Designing a minibinder against a putative NUDIX hydrolase

A tryptophan in a helix near the end of the target chain is the most distinctive residue of this site. Beside it lie a lysine and stretches of strand that mix isoleucines with acidic residues. The target is a putative NUDIX hydrolase, possibly just one domain of it, and the binder is a helical protein of 74 residues.

Target sequence: MRYSNPTPTVDIILQQGSKVLMIRRKKDPFKGQLALPGGFVNEGETAEDAMKREAMEETSLEVEPIDILGVYSDPRRDPRKHIMSVVFVGIIIGGSGKAGDDAEGIEWVELADIERQQFAFDHITILRDYKKWKASGGTFWSTKRRNE

Starting binder sequence: SLTMEELKALIVILTLVGLQQAGYNEEGYRRTYREIIRLINGMNLPDDEREELHQVVDRVFTEVIRANKAEEAQ

The two are predicted to dock like this:
């Protein structure tokens, strides 16, 4: 195809109790900051398949999609290239990790404390939207006004 | 007025009934979750009580989905 397109990815919100699951980044950009588990959508899979696969690969957790929080597509959200993300809310249904156990690279973060953490990309915005979604529902995208 | 324990019991029952009616599949899970969360949010509870009920919903979904997947594997 002659057209240049943004790369599709997924990111995954997994909450257990009062905490959400994050990955501590080991590489630039945003080395040492927290990010949601996620990754590229591969040829031949749906976004929900990518969500399940990435959760297993990155966190060893089996998850079920419950909803789509929104689409995050600001062209500058990833400093490396134009990346868009479909963000899923999931339920943990199996696997080896649990809240309170931090495997290498995995951290469980109090949802109430997100403003005191450093997040990669636009993931702080995603988590703020998730708190709103938990409180009042809705669907979120890059032009949605967040002060209203 | 209902106690928090009575609210939790009600939410469990409504979630289970909702899942039975909507089906034990991704579409049914999504629709039931949205409906129950909307119901809880419409109660205008204090934030801590609302979050407590959300956690009950999450636990019920975890157990039902696990049970359904175990049954499918037989």
């Amino acid at each position: 195809m002659r057209y240049s397109n943004p790369t599709p990815t997924v990111d995954i919100i997994l909450q257990q109790g009062s905490k959400v699951l994050m990955i501590r980044r080991k590489k630039d950009p945003f080395k040492g900051q927290l990010a949601l588990p996620g990754g590229f959508v591969n040829e031949g899979e749906t976004a929900e398949d990518a969500m399940k696969r990435e959760a297993m690969e990155e966190t060893s957790l089996e998850v079920e999609p419950i909803d789509i929080l929104g689409v995050y597509s600001d062209p500058r959200r990833d400093p490396r290239k134009h990346i868009m993300s479909v963000v899923f809310v999931g339920i943990i249904i199996g696997g080896s990790g649990k809240a309170g156990d931090d495997a290498e690279g995995i951290e469980w973060v109090e949802l109430a404390d997100i403003e005191r953490q450093q997040f990669a990309f636009d993931h702080i915005t995603i988590l703020r939207d998730y708190k709103k979604w938990k409180a009042s529902g809705g669907t979120f995208w890059s032009t949605k006004r967040r002060n209203e | 007025s209902l106690t928090m324990e009575e609210l939790k019991a009600l939410i469990v029952i409504l979630t289970l009934v909702g899942l039975q009616q909507a089906g034990y599949n991704e579409e049914g899970y999504r629709r039931t979750y949205r409906e129950i969360i909307r119901l809880i949010n419409g109660m205008n509870l204090p934030d801590d009580e609302r979050e407590e009920l959300h956690q009950v919903v999450d636990r019920v979904f975890t157990e039902v989905i696990r049970a359904n997947k175990a049954e499918e594997a037989q």

All structures and effects here are computed predictions, judged at the interface, and none is measured. The binder meets the target with its second and third helices, which face that tryptophan, W133, and the target's I66, I91 and I93. Each design makes one edit to the parent, meaning the best design so far, and is compared with it.

E51R makes predicted binding weaker. In the parent, binder E51 on the third helix hydrogen-bonds to target Q15. The arginine variant cannot be placed reliably, so its contacts are unknown. A positive charge may be unwelcome near target K134, but that is a guess.

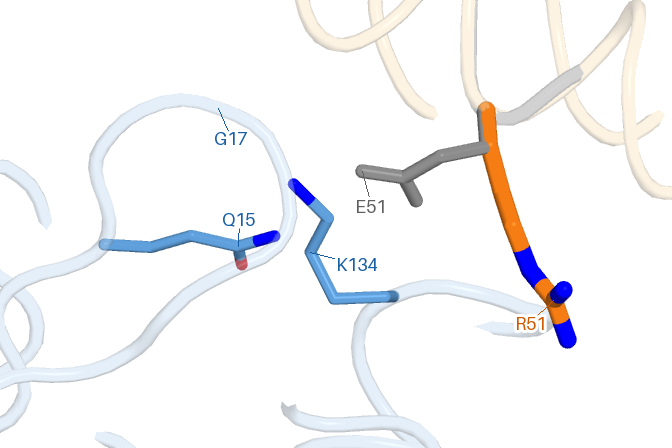
E51R laid onto the parent's pose, with the old side chain gray, the new one orange and target Q15, G17 and K134 blue. Throughout, dashed lines are the polar contacts of just the one model drawn; the description keeps to bonds found in a majority of the models.

For the K69R variant, the predicted strength of binding persists. Binder K69, late in the third helix, forms a salt bridge with target E64 and rests against I93. Arginine keeps both and reaches target E62, but also approaches the positive K52. Attraction and repulsion may cancel, and the parent keeps lysine.

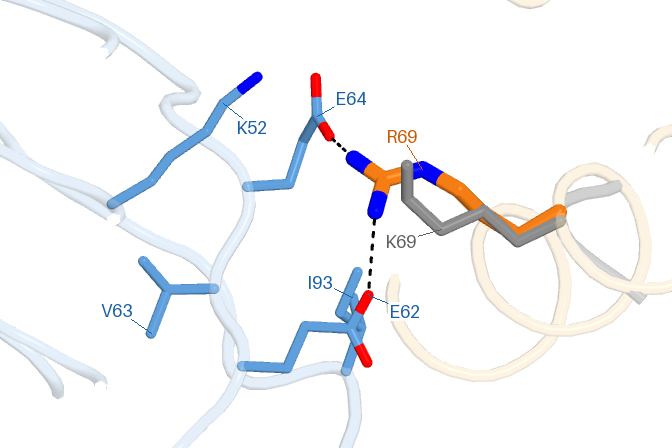
K69R with target K52, E62, V63, E64 and I93.

The modelled effect of Y33W on binding, judged against the parent, is a large reduction. Binder Y33, on the second helix, lies against target I66 and W133. With tryptophan there, no trustworthy pose emerges. The double ring may be too big for a space that tyrosine already fills.

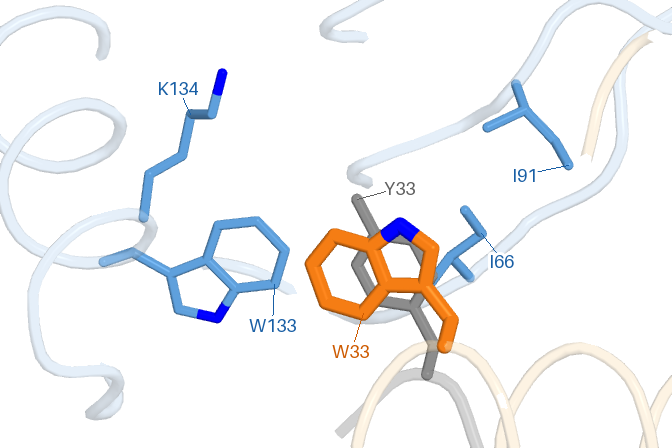
Y33W with target I66, I91, W133 and K134.

All told, the I65W variant is predicted to bind the target far more weakly. Binder I65, on the third helix, sits against target E64 and I93. Again the variant's placement is uncertain, though a bulky ring could plausibly hold the helix away from these strands.

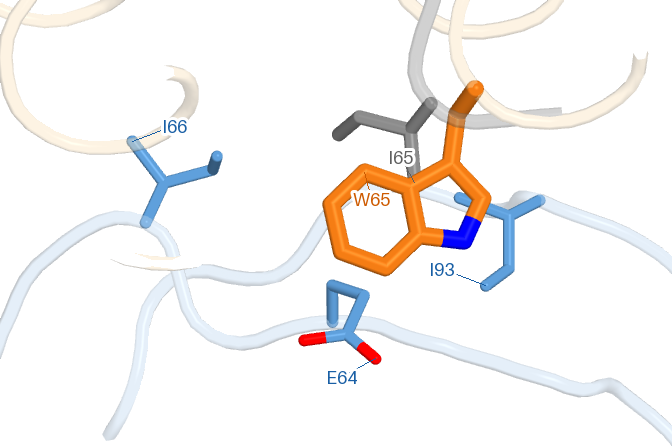
I65W with target E64, I66 and I93.

Were the binder to take on I37L, the expected result would be an improvement in binding. Isoleucine at this second-helix position only grazes target K134, whereas leucine settles against target W133. The two are the same size, but leucine branches farther from the backbone, which may help it reach the ring. This design becomes the parent.

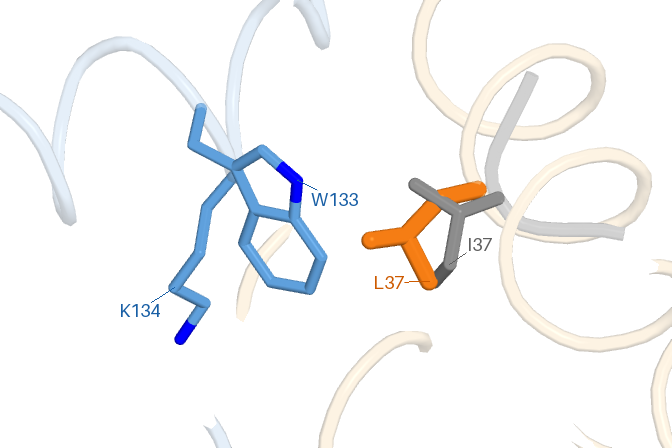
I37L with target W133 and K134.

R66H makes computed binding weaker. Binder R66, on the third helix, hydrogen-bonds to the backbone of target I93 and also lies along that residue. Histidine keeps the bond but loses the packing, and a new bond from binder H54 to the target K134 backbone does not make up for it. Arginine's long hydrocarbon stem seems useful here.

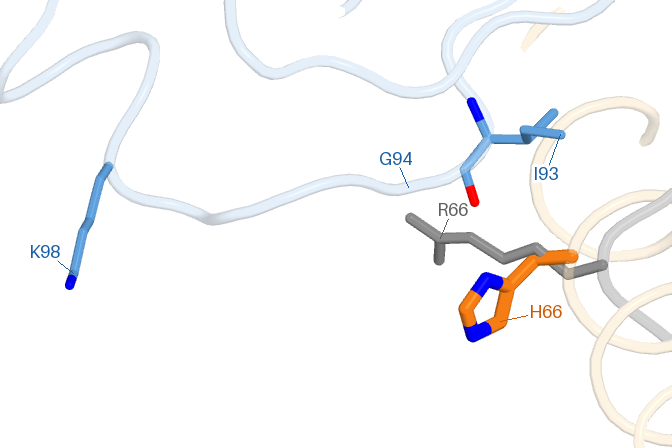
R66H with target I93, G94 and K98.

For the E26R variant, the predicted strength of binding grows. Binder E26, on the second helix, pairs with target K52 but sits near the like charges of E48 and E64. Arginine reverses this, lying against E48 in a salt bridge while coming close to K52. A positive charge appears to suit this mostly acidic patch better. Elsewhere, binder R30 gains a salt bridge with target D67, and some packing is rearranged, with binder L37 leaving target W133. The edit joins I37L in the parent.

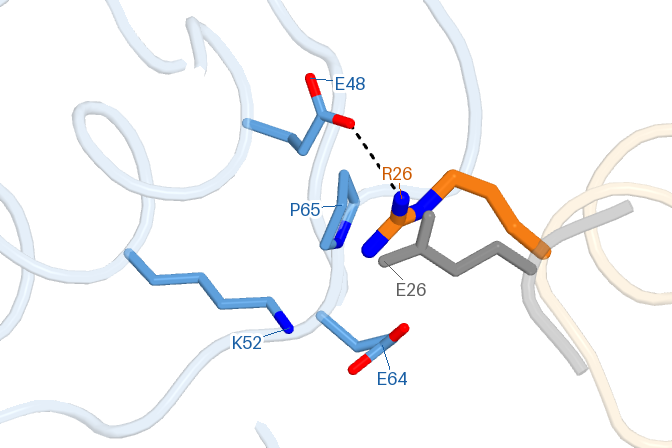
E26R with target E48, K52, E64 and P65.

The predicted effect of R30H on binding is a reduction. Binder R30 sits one helical turn along from R26. Histidine still touches target D67 and hydrogen-bonds to the target I66 backbone, but the salt bridge disappears. Shorter and mostly uncharged, it is probably a poorer partner for aspartate.

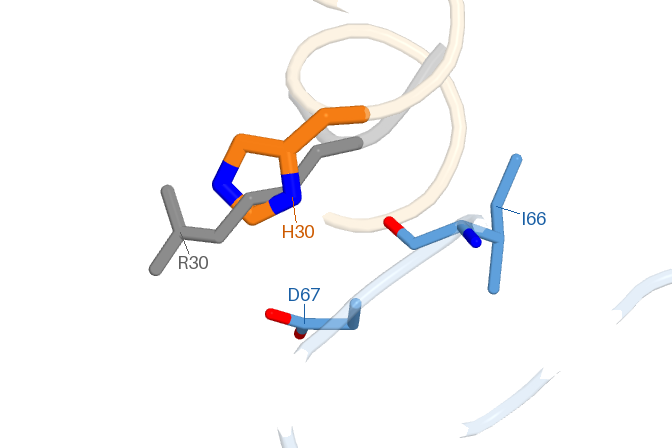
R30H with target I66 and D67.

All told, the Y29L variant is expected to bind the target about as well as the parent. Binder Y29, on the second helix, leans on target E64, while leucine merely brushes target I66. The ring's contact therefore seems dispensable, but with nothing gained, tyrosine stays.

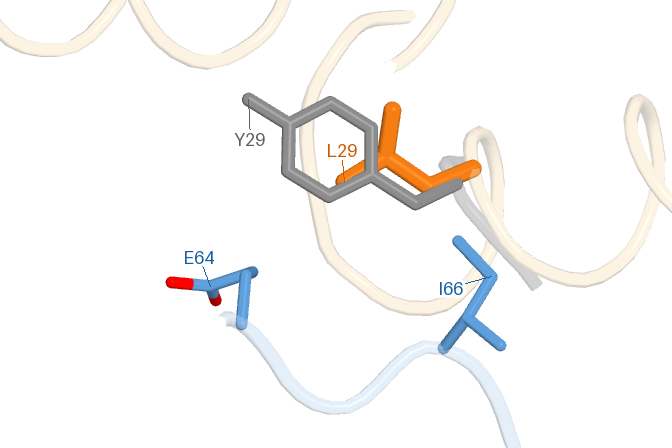
Y29L with target E64 and I66.

Were the binder to take on L37M, the predicted result would be a loss of binding. In the current parent, binder L37 rests against target K134, and methionine hardly reaches it. Since isoleucine also does less well, leucine's particular shape seems to matter more than hydrophobicity alone.

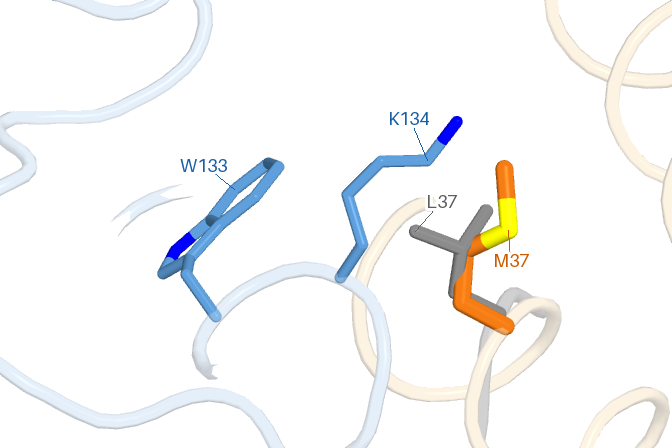
L37M with target W133 and K134.

I65V makes modelled binding weaker. Valine touches the same target residues as binder I65 now does, E64, I91 and I93, so the contacts alone do not explain the drop. Being one carbon smaller, it may fill the space less snugly. Taken with the tryptophan result, this suggests a narrow size preference.

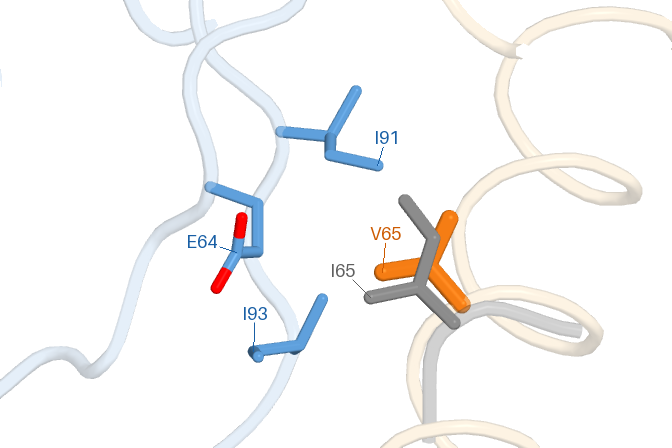
I65V with target E64, I91 and I93.

For the R30G variant, the predicted strength of binding shrinks sharply. Glycine gives up both the packing and the salt bridge with target D67, leaving only faint contact with target I66 and W133. Binder R26 also loses its salt bridge with target E48. Glycine tends to loosen helices, which may help explain why it costs more than histidine.

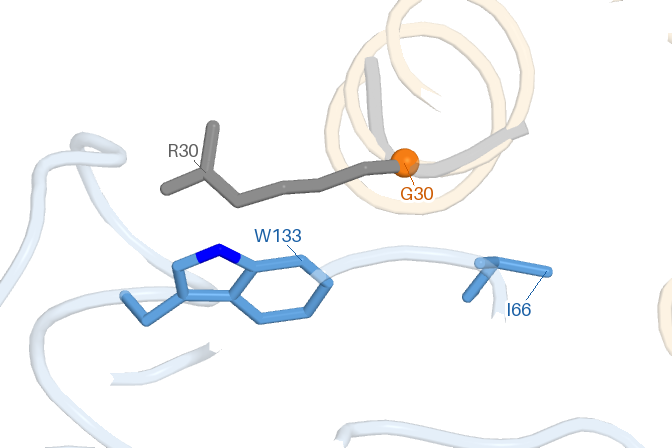
R30G with target I66 and W133, the old binder laid onto the new pose.

The computed effect of T62A on binding is an improvement. Binder T62, on the third helix, hydrogen-bonds to the backbone of target I92. Alanine gives up that bond and only skims target I91, I92 and I93. Meanwhile binder E51 gains a salt bridge with target K134 and binder D58 returns to target I91, although binder Y29, L37 and F61 lose packing. A small, helix-favoring residue may let the helix seat better, so a hydrogen bond is not always worth keeping. The parent now carries T62A as well.

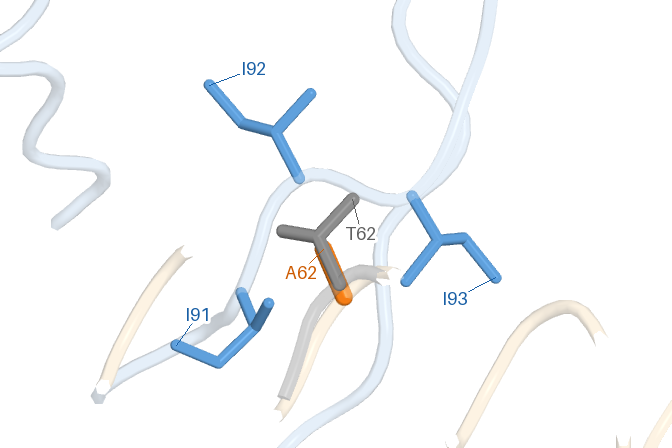
T62A with target I91, I92 and I93.

All told, the V17E variant is predicted to bind the target no differently. Binder position 17 is on the first helix, and neither valine nor glutamate makes lasting contact with the target. The new charge presumably lies too far away to matter, and the parent is unchanged.

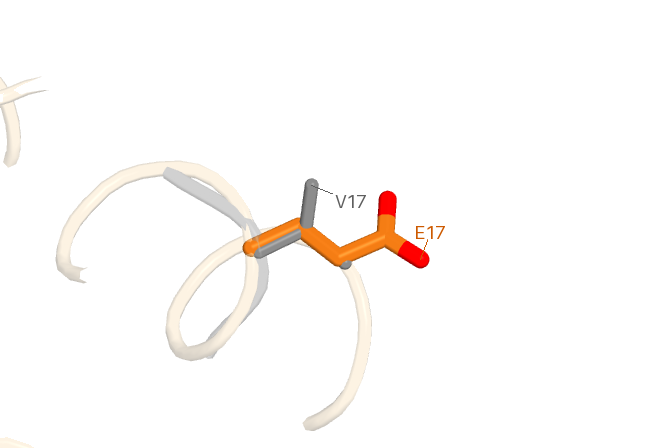
V17E, with no target residue close enough to draw.

Were the binder to take on V12T, the expected result would be essentially no change in binding. This first-helix position also stays clear of the target with either side chain. Binder A62 gains contact with target I93 and binder H54 loses it with target K134, to no net effect. Valine stays.

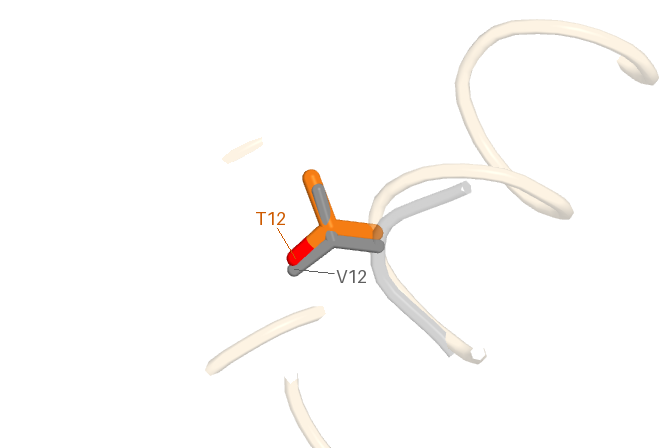
V12T, with no target residue close enough to draw.

F61V makes predicted binding no different. Binder F61, on the third helix, lies against target I66 in the starting design but has no steady contact in the current parent. Valine only just reaches I66. The ring apparently contributes little by this stage, and the edit is not kept.

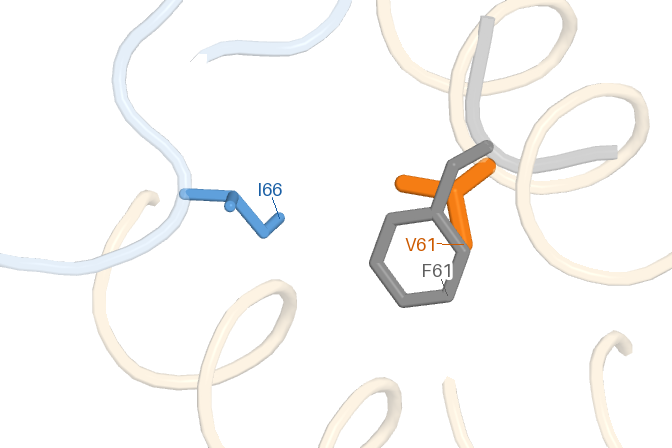
F61V with target I66.

For the A62E variant, the modelled strength of binding shrinks greatly. Glutamate presses against target I91, where alanine makes only light contact. Binder D58 leaves I91 and takes over the salt bridge to target K134 from binder E51, while binder R66 loses its packing against target I93. A longer, charged side chain probably crowds this hydrophobic strand, consistent with alanine also outdoing threonine.

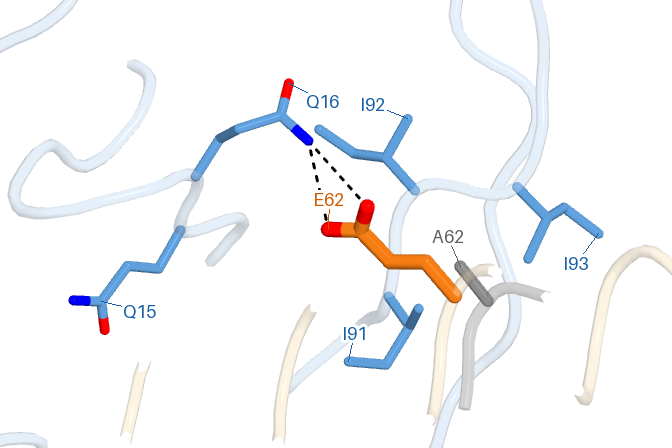
A62E with target Q15, Q16, I91, I92 and I93.

The predicted effect of V60T on binding is neutral. Although binder position 60 is on the third helix, neither valine nor the similarly shaped threonine engages the target. Binder Y29 regains contact with target E64 and binder A62 settles against target I93, but the outcome is about the same and the parent stands.

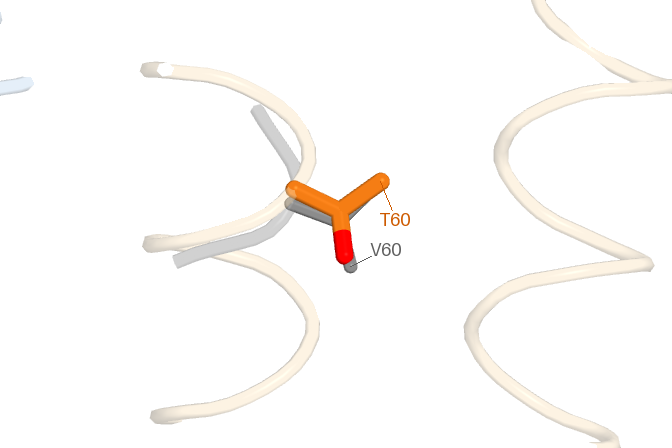
V60T, with no target residue close enough to draw.

The best design overall is E26R/I37L/T62A. It is predicted to bind far more strongly than the starting design, and its interface is modelled with confidence.

Final binder sequence: SLTMEELKALIVILTLVGLQQAGYNREGYRRTYREILRLINGMNLPDDEREELHQVVDRVFAEVIRANKAEEAQ

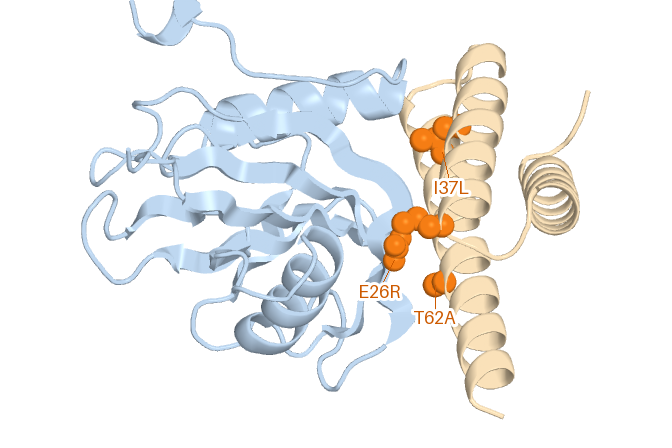
The final complex, with the target pale blue, the binder pale orange and the side chains that differ from the start as orange spheres.

The predictions favor a binder that offers positive charge to the target's acidic residues and well-sized side chains to its hydrophobic ones. On the second helix, that means arginine at 26 for target E48, arginine at 30 for target D67, and tyrosine at 33 against target I66 and W133. Leucine does best of the residues tried at 37, although it has no steady contact in the final model. Binder R34 and N41 hydrogen-bond to the target backbone from W133 to A135, but no edit tests them.

On the third helix, the predictions favor glutamate at 51 near target K134, a small alanine at 62, isoleucine at 65 and arginine at 66 against target I93, and either lysine or arginine at 69 for target E64. Binder positions 12, 17, 29, 60 and 61 tolerate the edits tried. The things to avoid are tryptophan at 33 or 65, valine at 65, methionine at 37, glutamate at 62, arginine at 51, and shortening the arginines at 30 and 66.